Side-chain replacements in a nanobody against co-chaperonin GroES

Target, co-chaperonin GroES: MNLRPLHDRVIVKRVENETKTASGIVIPDSAAEKPDQGEVLAVGPGKKNDKGELGAMAVKVGDRVLFGKYSGQTVKVDGDELLVMKEEDLFAVVEK

Starting nanobody, numbered sequentially rather than by an antibody scheme: EVQLVESGGGLVQAGGSLRLSCVASGITISNDILAWYRQPPGNERDWVATIYRKNPFYADSVKGRFTVSRDNAKNTLYLQMNSLEPEDTATYYCWDSKNEIWGQGTLVTVSS

Backbone model:
């Protein structure tokens, strides 16, 4: 099954939040509502405005993004779990 | 030294086909998120396609015409481009997410 994101949708691979220090000590997750992280695999063409022009997407393939734990829809594709999300569901791009 | 090297670009008439290759050296790309981008003359780089494991993804502008694939034994990413249009004229770059590296690019020119 191949996915093509429509409108302002993005396809995201969920990654685990860092829970260890550089020394390998596991830091417990103290909040159930801590944002999830993912890596962007595909970006839709954007939403059209009233003039039929496509709006720019704020994220690009390869971006590391933050989003809410309950955001988007999980889809299983060839044994991999992927997320289909709207751009507006993304909180931020993690910058280096 | 870690590198990605693209090849296979050239001049082709509209309706024609080309196959681009991106050979990785100094790294193994077998489970990486790999992408093709293109930069038309005088414009920004645009995303074309991504492959993550067995899952390909395509920009709307190339859906049904381009196919991305990977040969792990050859450590190589491919882009098969069919039904080429003049709008596909660009320098094509491969990109590896894990190492955050780009290739040098290969020029594709599609004439009408």
């Amino acid at each position: 099954m191949n996915l093509r994101p429509l409108h302002d949708r993005v396809i995201v691979k969920r990654v685990e939040n860092e829970t260890k220090t550089a020394s390998g000590i596991v830091i417990p997750d103290s909040a159930a509502e801590k944002p999830d992280q993912g890596e962007v695999l595909a970006v839709g063409p954007g939403k059209k405005n009233d003039k039929g022009e496509l709006g720019a997407m704020a994220v690009k393939v390869g971006d590391r993004v933050l989003f809410g734990k309950y955001s988007g829809q999980t889809v299983k594709v060839d044994g991999d779990e992927l997320l289909v999300m709207k751009e507006e569901d993304l909180f931020a791009v993690v910058e280096k | 030294e870690v590198q990605l090297v693209e090849s296979g670009g050239g001049l082709v008439q509209a309706g024609g086909s080309l196959r681009l290759s991106c050979v990785a050296s100094g790294i193994t790309i077998s489970n990486d998120i790999l992408a093709w981008y293109r930069q038309p003359p005088g414009n920004e780089r645009d995303w074309v396609a991504t492959i993550y494991r067995k899952n390909p993804f395509y920009a709307d502008s190339v859906k049904g015409r381009f196919t991305v694939s990977r040969d792990n034994a050859k450590n190589t990413l491919y882009l098969q481009m069919n039904s080429l249009e003049p709008e596909d004229t660009a320098t094509y770059y491969c990109w590896d997410s894990k190492n955050e590296i780009w290739g040098q690019g290969t020029l594709v020119t599609v004439s009408s």

All structures and binding effects below were predicted by a model, and experiments might show otherwise.

Variant 1. The binder received Asn55His in CDR2 and Ser97Ala in CDR3, and ranked better than the starting design. Like asparagine, His55 lay against target Val77 and hydrogen-bonded to target Asp80, but its ring also packed against that aspartate. Ala97 gave up the serine's hydrogen bond to target Glu39 and only grazed target Gly62. The added packing may have outweighed that loss, though neither replacement was tested alone. Both were carried forward in the new incumbent, the best design so far.

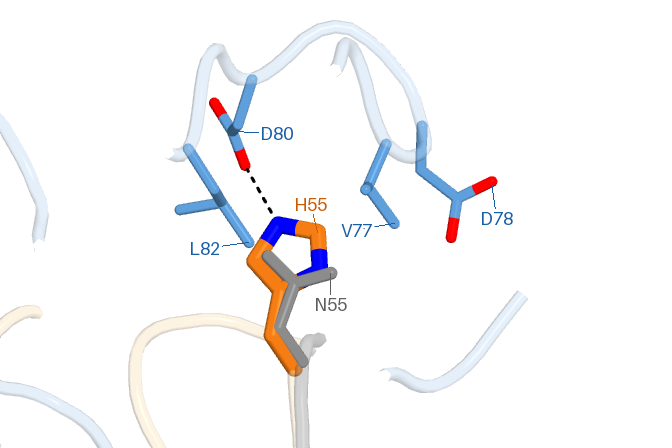
Asn55His beside target Val77, Asp78, Asp80 and Leu82, with the old side chain gray, the new one orange and target residues blue. Dashes in these pictures mark polar contacts in a single prediction; the text counts only contacts that most of the models share.

Variant 2. Thr50Asp, in CDR2, left the ranking about level with the incumbent. Threonine had hydrogen-bonded to the backbone of target Leu41 and rested against target Leu41 and Val61, whereas aspartate only brushed them. Binder Trp47 also lost contact with target Ala42, and binder Phe57 with target Leu3. The contacts did not explain why these losses were tolerated. Thr50 stayed.

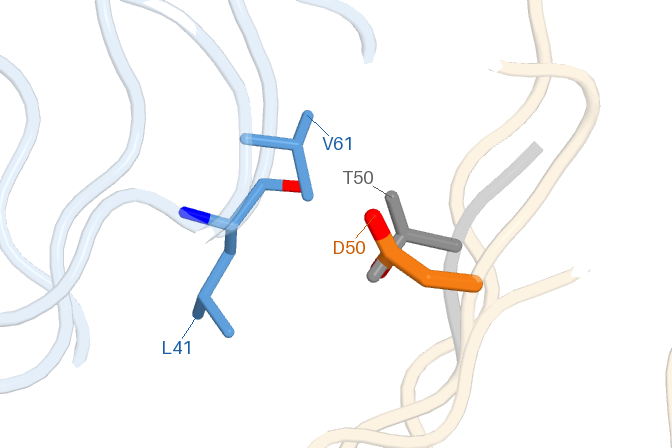
Thr50Asp with target Leu41 and Val61.

Variant 3. Combining His55Asp and Phe57Asn in CDR2 produced a design that ranked far lower. The model could not place it reliably, so no new contacts could be read. Phe57 had occupied a hydrophobic patch formed by target Leu3, Ile11, Leu41, Ala42 and Leu82, which a small polar amide would probably cover poorly. Asp55 may also have been repelled by target Asp80. Both replacements were dropped.

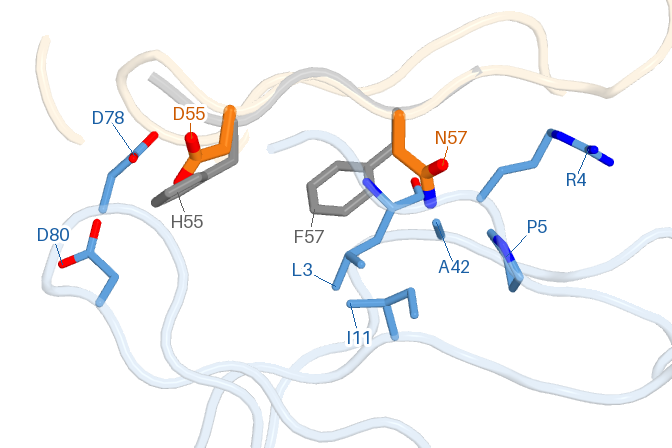
Phe57Asn and His55Asp laid onto the earlier design's pose, near target Leu3, Ile11, Ala42, Asp78 and Asp80.

Variant 4. With Ser30Lys in CDR1, the ranking was essentially unchanged. Neither side chain made a lasting contact with the target, so the extra length and positive charge presumably had nothing to act on. The incumbent stood.

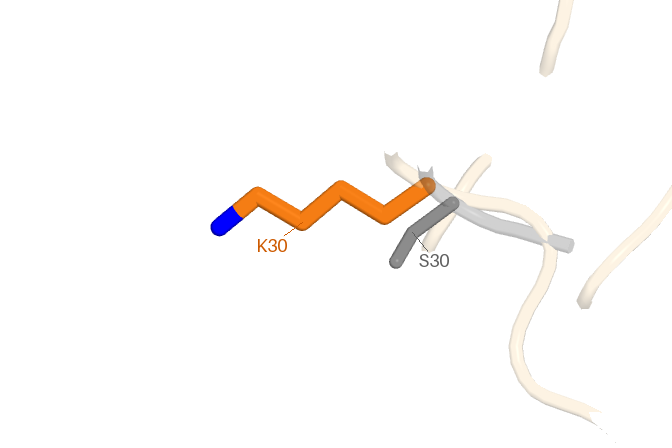
Ser30Lys, with no target residue near enough to be drawn.

Variant 5. The CDR2 pair His55Arg and Phe57Leu was disfavored by the calculation. Arg55 formed a salt bridge with target Asp80, stayed against target Val77, and hydrogen-bonded to the backbones of target Met1 and Val77. Leu57 still met target Leu3, Leu41 and Ala42 but no longer reached Ile11 or Leu82. Elsewhere, binder Ala35 and Tyr37 gained contact with target Val61, while binder Thr50, Pro56 and Trp95 lost packing. Thinner coverage of the hydrophobic patch may have outweighed the new polar bonds, but the replacements were not separated. Neither was kept.

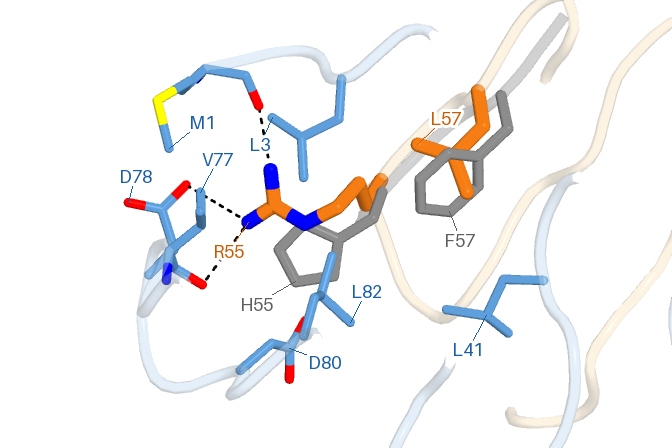
His55Arg and Phe57Leu among target Met1, Leu3, Leu41, Val77, Asp80 and Leu82.

Variant 6. Tyr52Trp, alone in CDR2, outperformed the incumbent in silico. Tyrosine had lain against target Lys13 and Leu41, and the larger indole kept those contacts while extending to target Asp80 and Leu82. This broader coverage probably accounted for the gain, which came even though binder Tyr37 lost its hydrogen bond to the backbone of target Val61. Trp52 joined His55 and Ala97 in the incumbent.

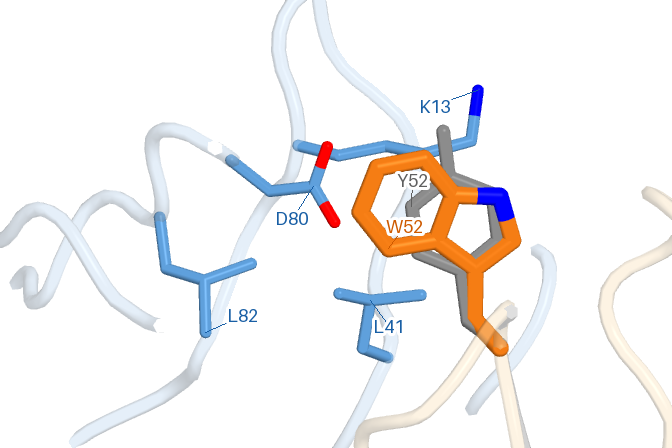
Tyr52Trp with target Lys13, Leu41, Asp80 and Leu82.

Variant 7. Phe57Gln and Tyr58Met, both in CDR2, together ranked far worse. Gln57 hydrogen-bonded to the backbone of target Leu3, but of the phenyl ring's packing it preserved only that with target Ala42. Tyr58 had merely skimmed target Arg4, and Met58 found no stable partner. Binder Trp47 came away from target Ala42 and Val61, and binder Thr50 lost its hydrogen bond. Position 57 seemed the likelier cause, given its more extensive contacts, although this was not isolated. The pair was discarded.

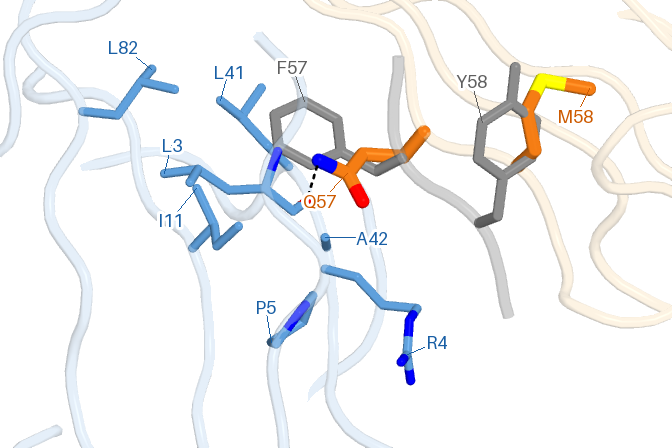
Phe57Gln and Tyr58Met near target Leu3, Arg4, Ile11, Leu41, Ala42 and Leu82.

Variant 8. A design carrying Ile33Leu in CDR1 and Pro56Lys in CDR2 ranked lower. Leu33 touched target Lys13, Glu39 and Leu41, as isoleucine had, while Lys56 lost the proline's contact with target Asn2. Binder Phe57 slipped off target Leu82, although binder Tyr37 recovered its hydrogen bond and binder Arg53 gained packing against target Asp80. Removing the rigid proline may have loosened the loop that presents Phe57, but an effect of Leu33 could not be excluded. The incumbent was retained.

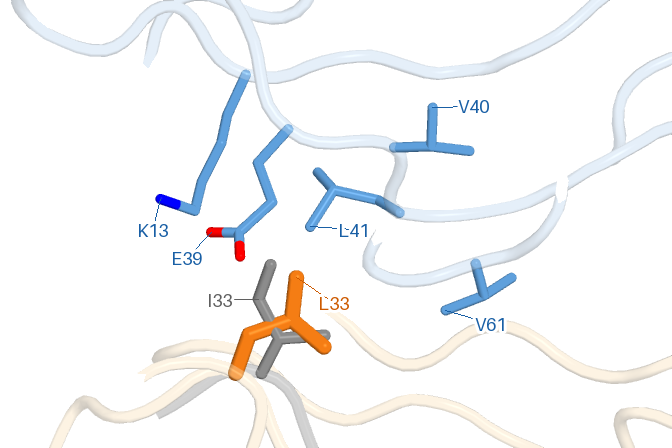
Ile33Leu beside target Lys13, Glu39, Val40, Leu41 and Val61.

Variant 9. The single CDR2 replacement Phe57Trp underperformed in silico. Tryptophan hydrogen-bonded to the backbone of target Leu3 and remained against target Leu41 and Ala42, but gave up packing with Leu3, Ile11 and Leu82. Binder Pro56 gained a backbone hydrogen bond to target Asn2. Meanwhile, binder Trp47 left target Ala42, binder Thr50 lost its hydrogen bond, and binder Asp60 lost its salt bridge to target Arg4. The indole was probably too bulky to sit as the phenyl ring had, and Phe57 stayed.

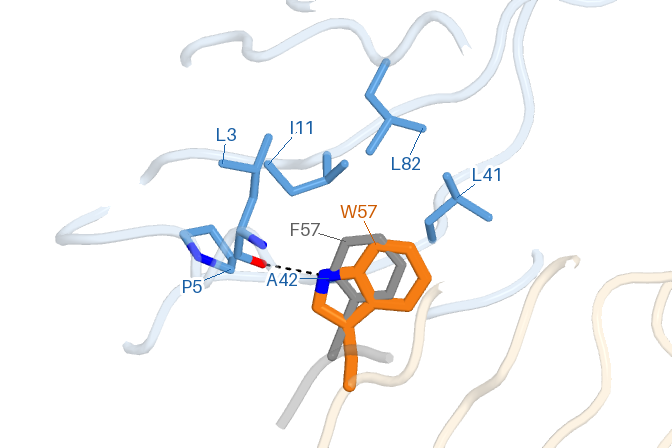
Phe57Trp among target Leu3, Pro5, Ile11, Leu41, Ala42 and Leu82.

Variant 10. Phe57Gly in CDR2, paired with Trp95Tyr in CDR3, was strongly disfavored by the calculation, and no trustworthy bound arrangement emerged. Glycine removed the whole side chain that had covered the target's hydrophobic patch and probably made the loop more flexible. Tyrosine offered a smaller ring where Trp95 had met target Val61 and Gly62. Their shares of the loss were unknown, and neither was adopted.

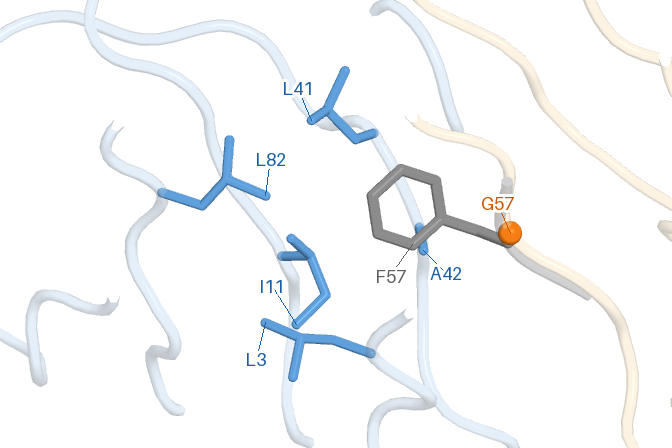
Phe57Gly with target Leu3, Ile11, Leu41, Ala42 and Leu82.

Variant 11. After Trp52Leu in CDR2, the design ranked far lower and could not be positioned with confidence. The indole had spanned target Lys13, Leu41, Asp80 and Leu82. Taken with the earlier tyrosine, this suggested that the site favored a broad, flat ring and that hydrophobicity alone was insufficient. Trp52 remained.

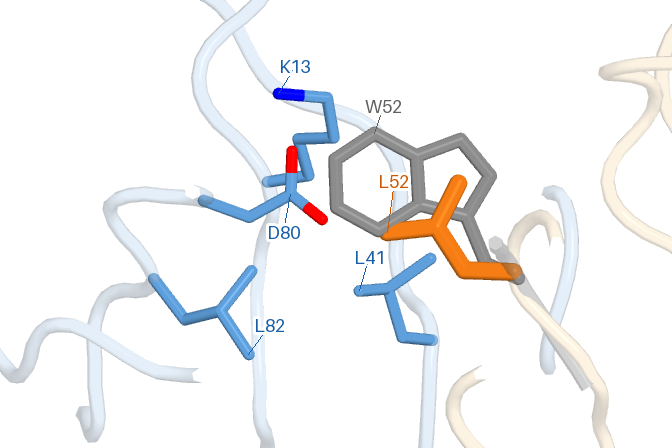
Trp52Leu beside target Lys13, Leu41, Asp80 and Leu82.

Variant 12. Thr50Tyr in CDR2 ranked far worse, leaving the modelled complex too uncertain to interpret. Threonine had fitted closely against target Leu41 and Val61. Since the similarly small aspartate had been tolerated without the hydrogen bond, crowding by the aromatic ring was a more plausible cause than loss of that bond. The replacement was rejected.

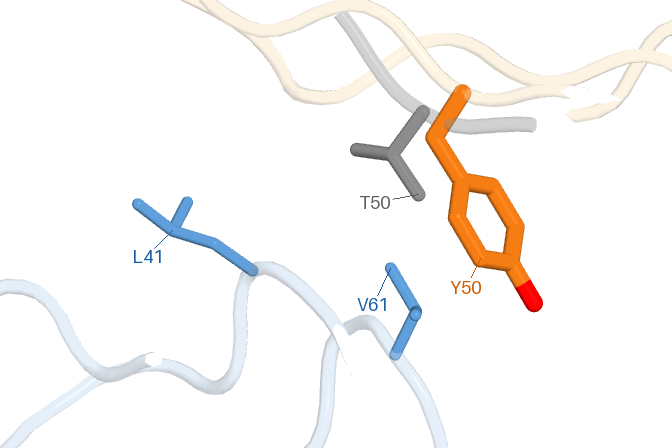
Thr50Tyr next to target Leu41 and Val61.

Variant 13. Ala35Ser, in CDR1, underperformed the incumbent in silico. Both side chains made only glancing contact with target Val61, but binder Trp47 lost target Ala42, binder Phe57 lost target Leu3, and binder Thr50 lost its hydrogen bond. A hydroxyl may have been poorly accommodated beside the nonpolar valine. Similar losses had been tolerated in variant 2, however, so the contacts did not fully explain the result. Ala35 was kept.

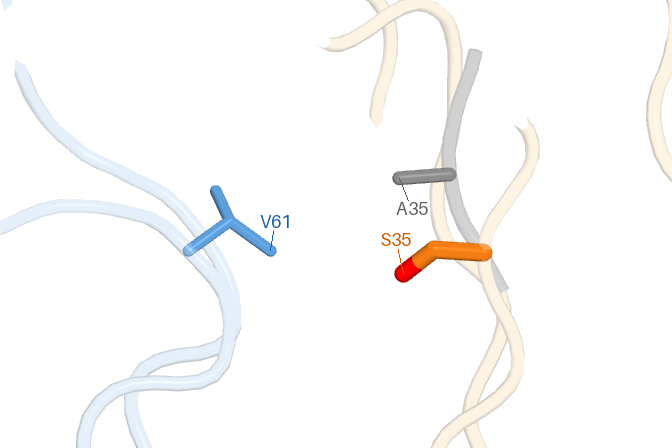
Ala35Ser with target Val61.

Variant 14. Ile33Gln in CDR1 and Phe57Ile in CDR2 were together heavily disfavored, with no dependable placement on the target. Glutamine put a polar amide where Ile33 had lain against target Lys13, Glu39 and Leu41. At position 57, the shorter, branched isoleucine probably lacked the phenyl ring's reach. Either or both could have caused the drop, and the incumbent was unchanged.

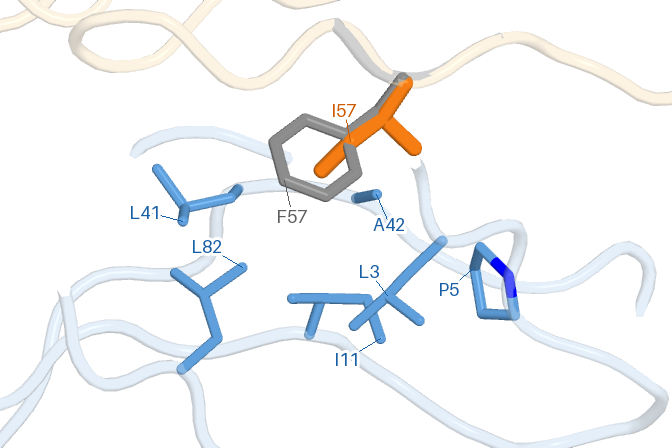
Phe57Ile laid onto the earlier design's pose, near target Leu3, Ile11, Leu41, Ala42 and Leu82.

Variant 15. Ala97Arg in CDR3 ranked higher than the incumbent. Where alanine had scarcely reached target Gly62, arginine lay along target Glu39 and Gly62, forming a salt bridge with the former and a hydrogen bond to the latter's backbone. These interactions apparently outweighed any repulsion from nearby target Arg64. This variant became the incumbent.

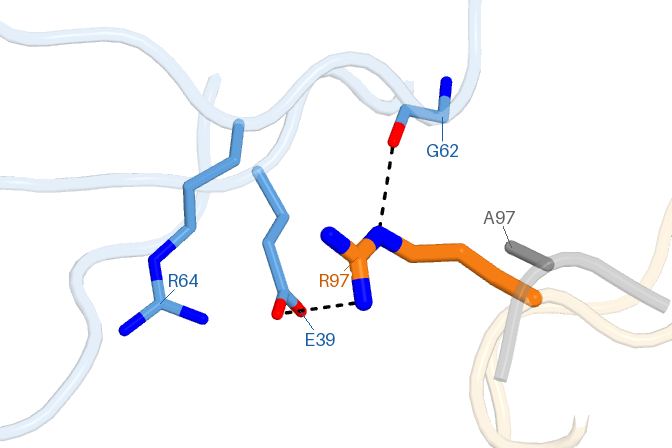
Ala97Arg with target Glu39, Gly62 and Arg64.

Variant 16. With Arg53Leu in CDR2 and Arg97Gly in CDR3, the design ranked far worse. Leu53 only brushed target Asp80, where arginine had formed a salt bridge, and Gly97 held none of the contacts with target Glu39 and Gly62. Binder Trp52 also lost target Asp80, while binder Lys54 gained a hydrogen bond to the backbone of target Asp78. The lost charge pairing probably drove the decline, although the replacements were not tested separately. Both arginines were retained.

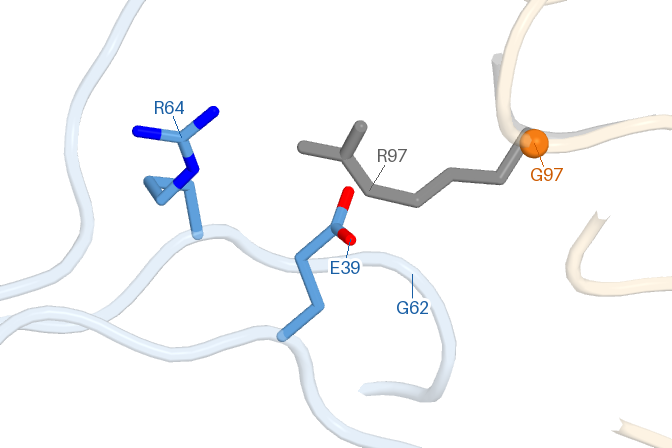
Arg97Gly beside target Glu39, Gly62 and Arg64.

The best design overall was variant 15, carrying Tyr52Trp, Asn55His and Ser97Arg relative to the start. It ranked far better than the starting nanobody, and its interface was predicted with moderate confidence.

Final nanobody: EVQLVESGGGLVQAGGSLRLSCVASGITISNDILAWYRQPPGNERDWVATIWRKHPFYADSVKGRFTVSRDNAKNTLYLQMNSLEPEDTATYYCWDRKNEIWGQGTLVTVSS

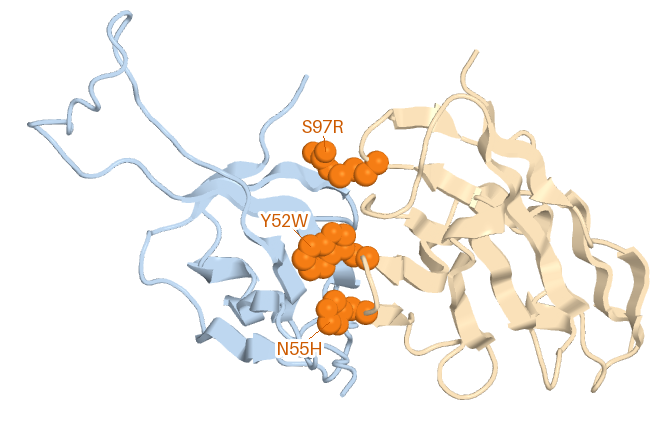
The whole final complex, with the target pale blue, the binder pale orange and the side chains that differ from the start as orange spheres.

Against GroES, the predictions favored a closely fitted aromatic center in CDR2. Binder Phe57 covered target Leu3, Ile11, Leu41, Ala42 and Leu82, and every variant that replaced it ranked lower, although only tryptophan was tested alone. Binder position 52 favored tryptophan over tyrosine, and strongly over leucine. Around this center, the favored design paired binder Arg97 with target Glu39, and binder Arg53 and His55 with target Asp80; of these, only Arg97 had its benefit isolated. Binder Ile33, Trp47, Pro56 and Trp95 supplied further packing, while binder Asp60 and Glu100, never varied, formed salt bridges with target Arg4 and Lys96, respectively.

For the binder, the predictions argued against a bulky ring at position 50, a hydroxyl at 35, a smaller aliphatic side chain at 52, and removing Arg53 and Arg97 together. They favored new polar contacts when the hydrophobic center stayed intact, and disfavored variants that gained hydrogen bonds at its expense.